# Minibinder variants against the Lentilactobacillus glycine cleavage H-protein

The target is the glycine cleavage H-protein from Lentilactobacillus.

Target sequence: MAKVSLWTRIKNFFTGKKQPTLTDAKVKDGIWYAKLPDGNYLLGIDESVYQLMGKITFADFPTQLNNLQVEDDLLDIEGDKSVETLKSPIAGTVIAKNDAIGKDIETLNEPNPQVNWIVKVRPAQ

Starting binder sequence: SPDEIELAILEAEYEELYQHKGKIHQGYKEKLKKLAQKARKGDKKAAKEYAKTLAEQKKELAPVDEIQAKILARIEELEALIAARQ

Modelled complex:
């Protein structure tokens, strides 16, 4: 449970085969990413990051994010126990950024995709 | 309007101060990263030094945070004044 989103755990329990009604979240290098109904992806901070970092005390985008390649720097984070740069698991165009980054760091510490997301990405195809 | 011009200026100043804080964080990043790596391997002295280094960084950030708080308060006041004219 702690390593995957609630959506993924529920989907694996009930569906086990076919077209999920919710897009399953995948995790790579501390980033969960989930396909939205509109075909875009939402990217956020995976629970494993909080285990490594402790409480996040600062976050900032390392560059002007317009377009991403796989493994591009996505978010610089500092925590009680570590500092990391999280990398993008996918390529695409950034179409939205979470305004809380740089303003309200406490929302990034809630393990809830509604508030700990980072960017919305239109995939490259 | 004069209020909208002042708001735009203050928003630009807020962003510049945010970028300045980013440079302060960047200045500590390599030291914090090395200490965290050692702490992860069980080095308790490195874990304590990590916390001490964060406290030093916080002291460096405090005056910038104070200025940003004053700017934000004025921004909020201006937004309310502009909204009241709508």
């Amino acid at each position: 449970m702690a390593k995957v989103s609630l959506w993924t755990r529920i989907k694996n329990f009930f569906t086990g085969k076919k077209q999920p009604t919710l897009t399953d979240a995948k995790v790579k290098d501390g980033i969960w990413y989930a396909k939205l109904p509109d075909g875009n992806y939402l990217l956020g901070i995976d629970e494993s990051v909080y285990q490594l970092m402790g409480k996040i005390t600062f976050a900032d985008f390392p560059t002007q994010l317009n377009n991403l390649q796989v493994e591009d720097d996505l978010l610089d984070i500092e925590g009680d126990k570590s500092v990391e740069t999280l990398k993008s698991p996918i390529a695409g165009t950034v179409i939205a950024k979470n305004d809380a980054i740089g303003k309200d760091i406490e929302t990034l510490n809630e393990p809830n995709p509604q508030v700990n997301w980072i960017v919305k990405v239109r995939p490259a195809q | 309007s004069p209020d909208e011009i002042e708001l735009a200026i203050l928003e630009a100043e807020y962003e510049e101060l945010y970028q300045h804080k980013g440079k302060i964080h960047q200045g500590y990043k390599e030291k914090l990263k090395k200490l965290a790596q050692k702490a992860r391997k069980g080095d308790k002295k490195a874990a304590k030094e990590y916390a001490k280094t964060l406290a030093e960084q916080k002291k460096e950030l405090a005056p910038v945070d104070e200025i940003q708080a004053k700017i934000l308060a004025r921004i909020e006041e201006l937004e309310a004044l502009i909204a009241a004219r709508q």

All structures and effects described here are computed predictions, plausible but not verified by measurement.

1. The first replacement is K33T, made in the starting design, which serves as the parent until a variant improves on it. K33, on the binder's first helix, rests against target V83. The binder bearing K33T is predicted to stick to the target about as well as the parent. The shorter threonine only grazes V83, which suggests that this lysine's packing contributes little. K33 is retained.

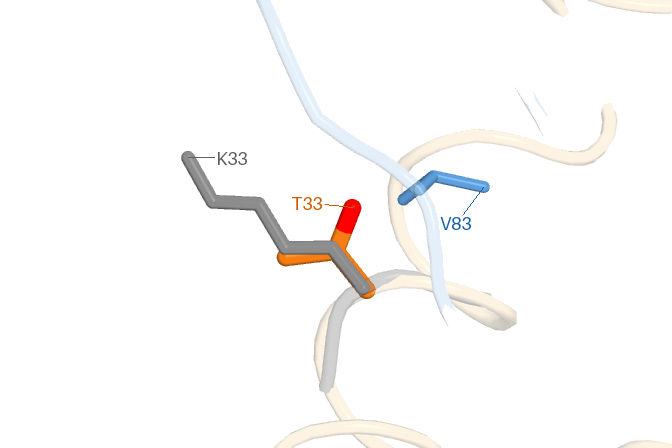
K33T near target V83, with the old side chain in gray, the new one in orange and the target residue in blue. Each close-up shows one of several predicted models, with close polar atoms joined by dashes; the text follows the consensus of the predictions, so the two can differ.

2. Y14F removes the hydroxyl from a first-helix tyrosine that has no steady contact with the target. As a variant of the parent, Y14F is predicted to be a stronger binder. F14 lies against target K103, and binder L54 picks up packing against target E78. The less polar ring probably settles more readily on the hydrocarbon part of the lysine side chain. This variant becomes the parent.

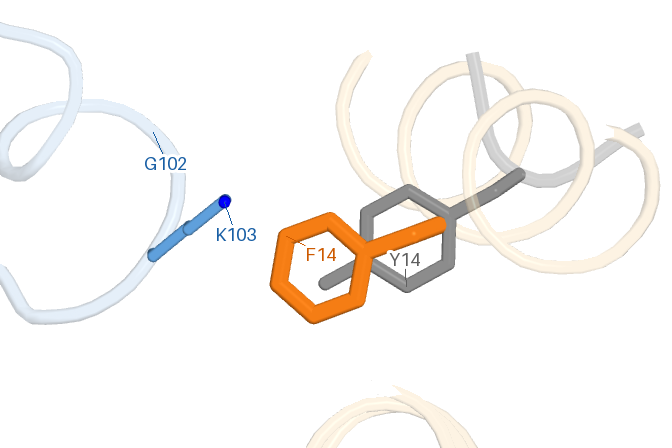
Y14F beside target G102 and K103.

3. Y50N replaces a second-helix tyrosine that hydrogen-bonds to the backbone of target G79 and S82 and lies across the loop residues D80, K81 and S82. In the Y50N variant, the modelled bond with the target is weaker than in the parent. N50 only brushes target K81, and the binder shifts. It gains contacts through K21 and L54, but its A36, R40 and L54 lose their packing on target S82, L52 and E78, respectively. Asparagine seems too short to hold the loop as tyrosine does. Y50 stays.

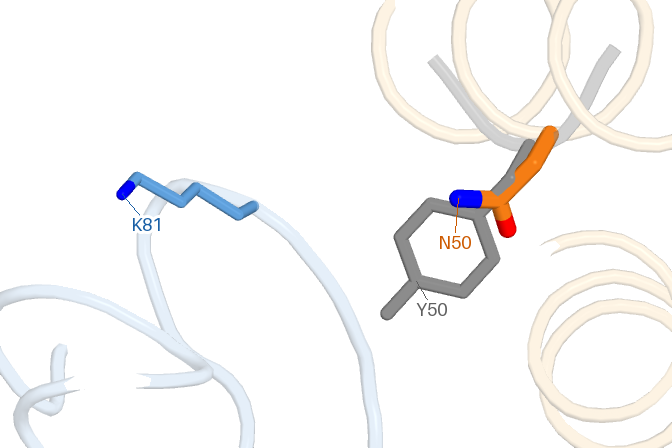
Y50N near target K81, with the parent superimposed on the variant's pose.

4. Y18N and Q57A are made together. Binder Y18 packs against target F58 and G102 and hydrogen-bonds to the backbone of A59, while binder Q57, on the second helix, hydrogen-bonds to target E78. The binder bearing both is predicted to stick far worse than the parent. It cannot be placed reliably on the target, so its new contacts are unknown. Losing an attachment on each helix at once may be the cause, but the two effects cannot be separated. The pair is dropped.

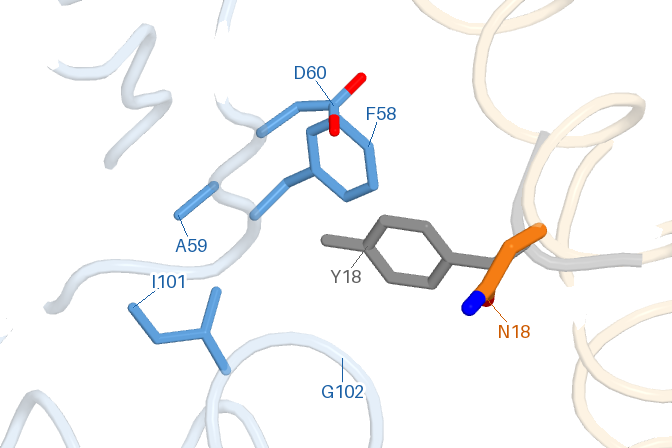
Y18N among target F58, A59, D60, I101 and G102, with the variant superimposed on the parent's pose.

5. Y18N is now paired with H25F, both on the first helix. Y18 has the contacts just described, and H25 rests on target F58 and hydrogen-bonds to target E78. This variant is predicted to be about as effective a binder as the parent. N18 hardly reaches target G102, whereas F25 spreads over target F58, D76, E78 and V83. Binder Q26 and K29 gain hydrogen bonds, while K33 and L54 lose some packing. Gains around position 25 may offset losses elsewhere, though neither replacement is tested alone. The parent is unchanged.

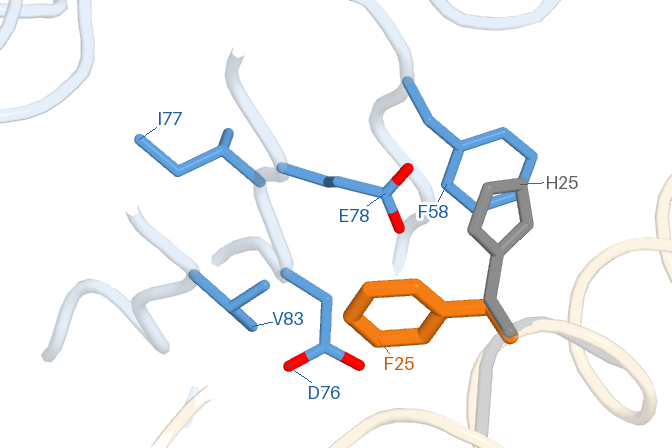
H25F among target F58, D76, I77, E78 and V83, with the parent overlaid on the variant's pose.

6. L61R puts a long, positively charged side chain on the second helix, where the leucine makes no lasting contact with the target. In the L61R variant, the predicted bond with the target is far stronger than in the parent. R61 lies against target F58 and forms a salt bridge with target E78. Binder Y18 also reaches target F61 and binder K21 reaches F58, although L54 loses its packing. Arginine probably suits this strand surface because it can engage both an aromatic ring and a nearby carboxylate. L61R is carried forward.

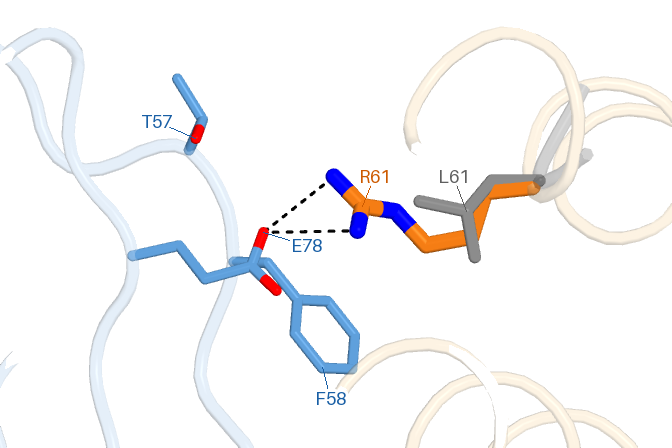
L61R beside target T57, F58 and E78, with the parent overlaid on the variant's pose.

7. E79Y exchanges a glutamate for a tyrosine late in the second helix, where the old side chain has no regular partner on the target. The binder bearing E79Y is expected to stick about as well as the parent. Y79 finds no steady partner either, so the position probably lies outside the interface. The parent keeps E79.

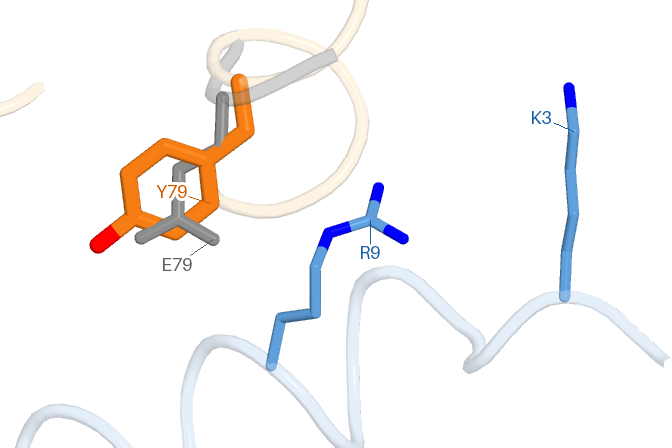
E79Y, shown with target K3 and R9.

8. Y18N is combined with Q57E. In this parent, Y18 packs against target F58, F61 and G102 and hydrogen-bonds to the backbone of A59 and F61, while binder Q57 hydrogen-bonds to target E78. The double variant is predicted to be a stronger binder than the parent. N18 only skims target D60 and G102, and E57 sits close to the like charge of target E78. Binder L54 regains its packing on E78, while H25 loses contact with target D60 and D76. These contacts do not explain the gain, and neither replacement can take the credit alone. Both pass into the new parent.

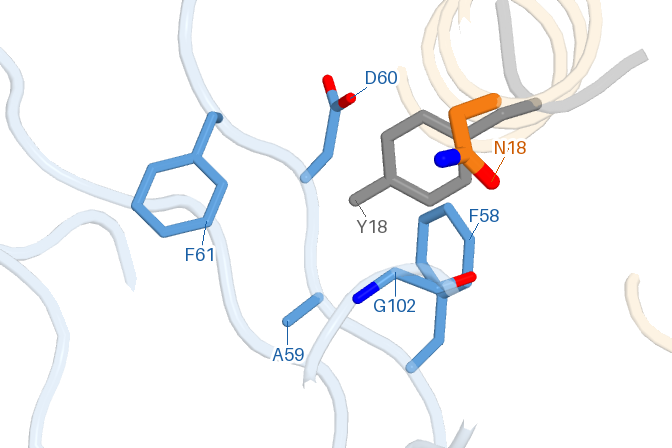
Y18N among target F58, A59, D60, F61 and G102.

9. G22R adds a side chain to the first helix at a glycine that only just meets target F58 and D60. In the G22R variant, the computed bond with the target is weaker than in the parent. R22 nevertheless forms a salt bridge with target D60 and a hydrogen bond to the backbone of target F61. The added contacts do not account for the loss, though fitting a bulky, charged group so close to the target may cost more than they return. G22 is kept.

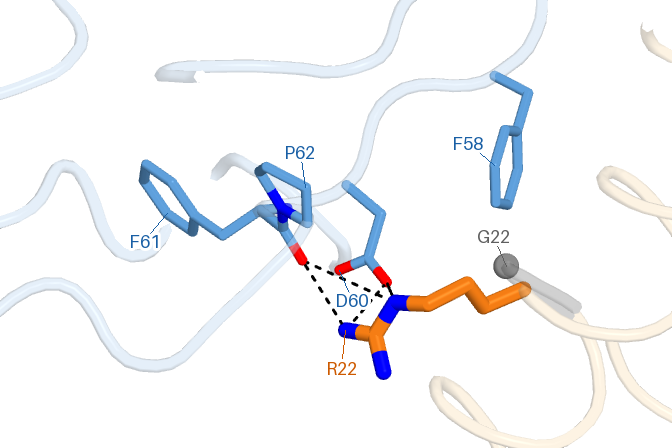
G22R beside target F58, D60, F61 and P62.

10. F14D places a short acidic side chain where the binder's phenyl ring rests on target G102 and K103. The binder bearing F14D is predicted to hold the target less well than the parent. D14 makes no steady contact, even with the oppositely charged K103. This helical patch appears to reward nonpolar packing, which aspartate cannot supply. F14 remains.

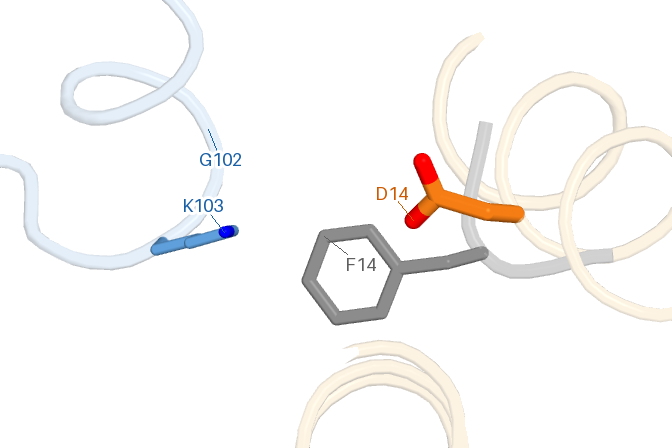
F14D near target G102 and K103.

11. L72K replaces a second-helix leucine that leans on target K103. As a variant of the parent, L72K is modelled as a roughly equally effective binder. K72 hydrogen-bonds to the backbone of K103, and binder H25 gains packing against target D76. Exchanging a nonpolar contact for a polar one seems to be an even trade here. The parent keeps L72.

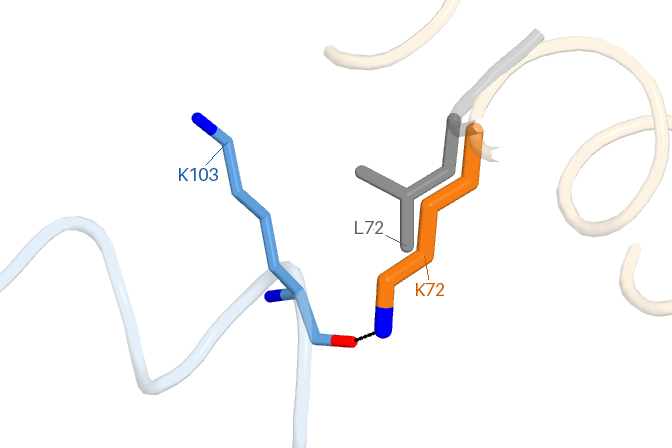
L72K beside target K103.

12. N18Y and R61L restore the starting residues at both positions. Binder N18 lightly touches target D60 and G102, and binder R61 lies on target F58 and pairs with target E78. In this variant, the predicted bond with the target is far weaker than in the parent. Y18 recovers its hydrogen bond to the backbone of target A59 and its packing on G102, but L61 scarcely reaches F58 and cannot form a salt bridge. Given variant 6, losing the arginine is the likelier cause, although this pair does not isolate it. Neither replacement is kept.

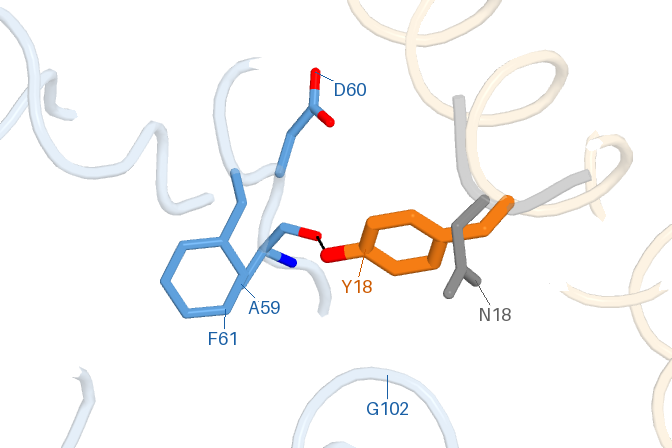
N18Y among target A59, D60, F61 and G102.

13. R61E reverses the charge of the binder residue that contacts target F58 and E78, with no other replacement. The binder bearing R61E is predicted to stick far worse than the parent. E61 has no steady target contact, and new polar contacts from binder N18, R40 and K58 do not compensate. The likely cause is the loss of both the packing and the salt bridge, perhaps with added repulsion from target E78. R61 stays.

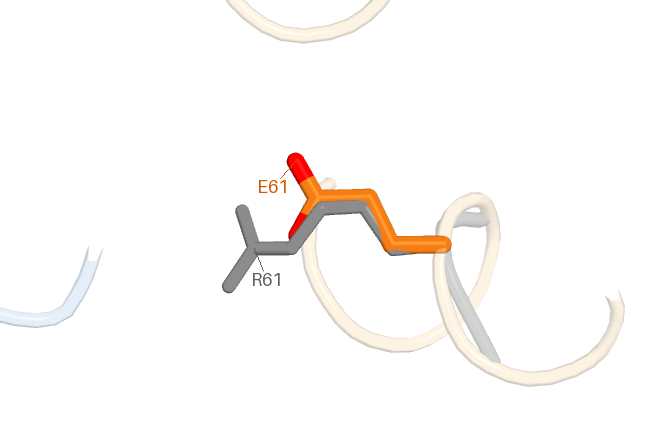
R61E, with the parent overlaid on the variant's pose and no target residue near enough to draw.

14. Y50D substitutes aspartate for the binder tyrosine that covers target D80, K81 and S82 and hydrogen-bonds to that loop's backbone. As a variant of the parent, Y50D is expected to be a weaker binder. D50 merely grazes target K81. Contacts along the first helix also rearrange, and binder H25 loses its hold on target E78. As with asparagine in variant 3, a short side chain seems unable to span the loop, and a negative charge near K81 does not make up for it. Y50 is retained.

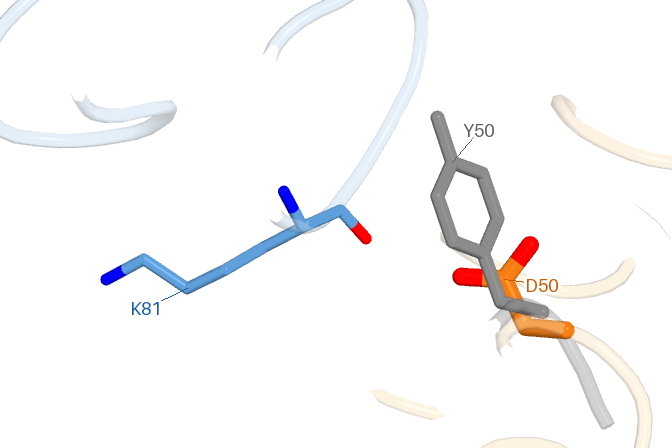
Y50D near target K81, with the parent superimposed on the variant's pose.

15. F14G removes the binder side chain that lies against target G102 and K103. In the F14G variant, the modelled bond with the target is weaker than in the parent. G14 makes no lasting contact, although binder N18 and K21 gain contacts with target G102. Since aspartate also does worse here, loss of the ring's packing is the simplest explanation, and glycine may loosen the helix as well. The parent keeps F14.

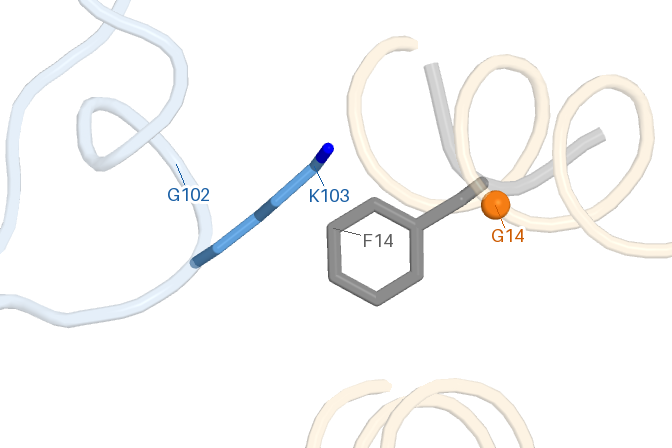
F14G beside target G102 and K103.

16. L54K introduces a positive charge at a second-helix leucine that rests against target E78. The binder bearing L54K is predicted to stick less well than the parent. K54 hydrogen-bonds to target T57 without forming a salt bridge to E78, and binder K58 loses its packing on T57. The new hydrogen bond may not repay the lost packing, and K54 may also repel K58, one helical turn away. L54 remains.

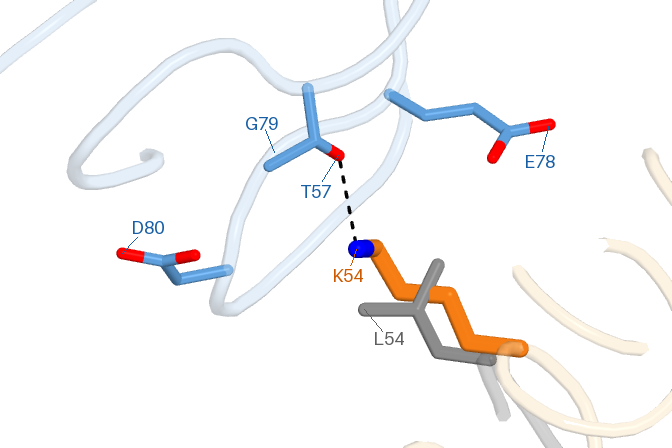
L54K among target T57, E78, G79 and D80.

The best design overall is variant 8, which carries Y14F, Y18N, Q57E and L61R. It is predicted to bind far better than the starting design, and its interface is modelled with confidence.

Final binder sequence: SPDEIELAILEAEFEELNQHKGKIHQGYKEKLKKLAQKARKGDKKAAKEYAKTLAEEKKERAPVDEIQAKILARIEELEALIAARQ

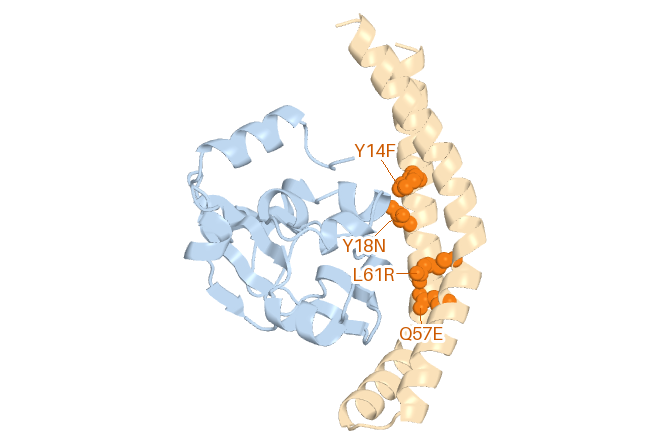
The whole final complex, with the target in pale blue, the binder in pale orange and the side chains that differ from the start as orange spheres.

The predictions favor a binder that engages three parts of this target. On the strands, target F58 and E78 are best served by arginine at binder position 61, with H25 and L54 packing alongside. The target loop from G79 to S82 favors tyrosine at position 50, which offers both a broad ring and hydrogen bonds to the backbone. The helical patch at target G102 and K103 favors phenylalanine at position 14 over tyrosine, aspartate or glycine.

Binder N18 and E57 are favored as a pair in the presence of R61, for reasons the contacts leave unclear. Positions 33, 72 and 79 each tolerate the one replacement tried, with no predicted gain.

The predictions disfavor leucine or glutamate at binder position 61, short polar residues at 50, and Y18N together with Q57A. They also argue against adding positive charge simply because an acidic target residue is nearby: glycine is preferred to arginine at 22, and leucine to lysine at 54.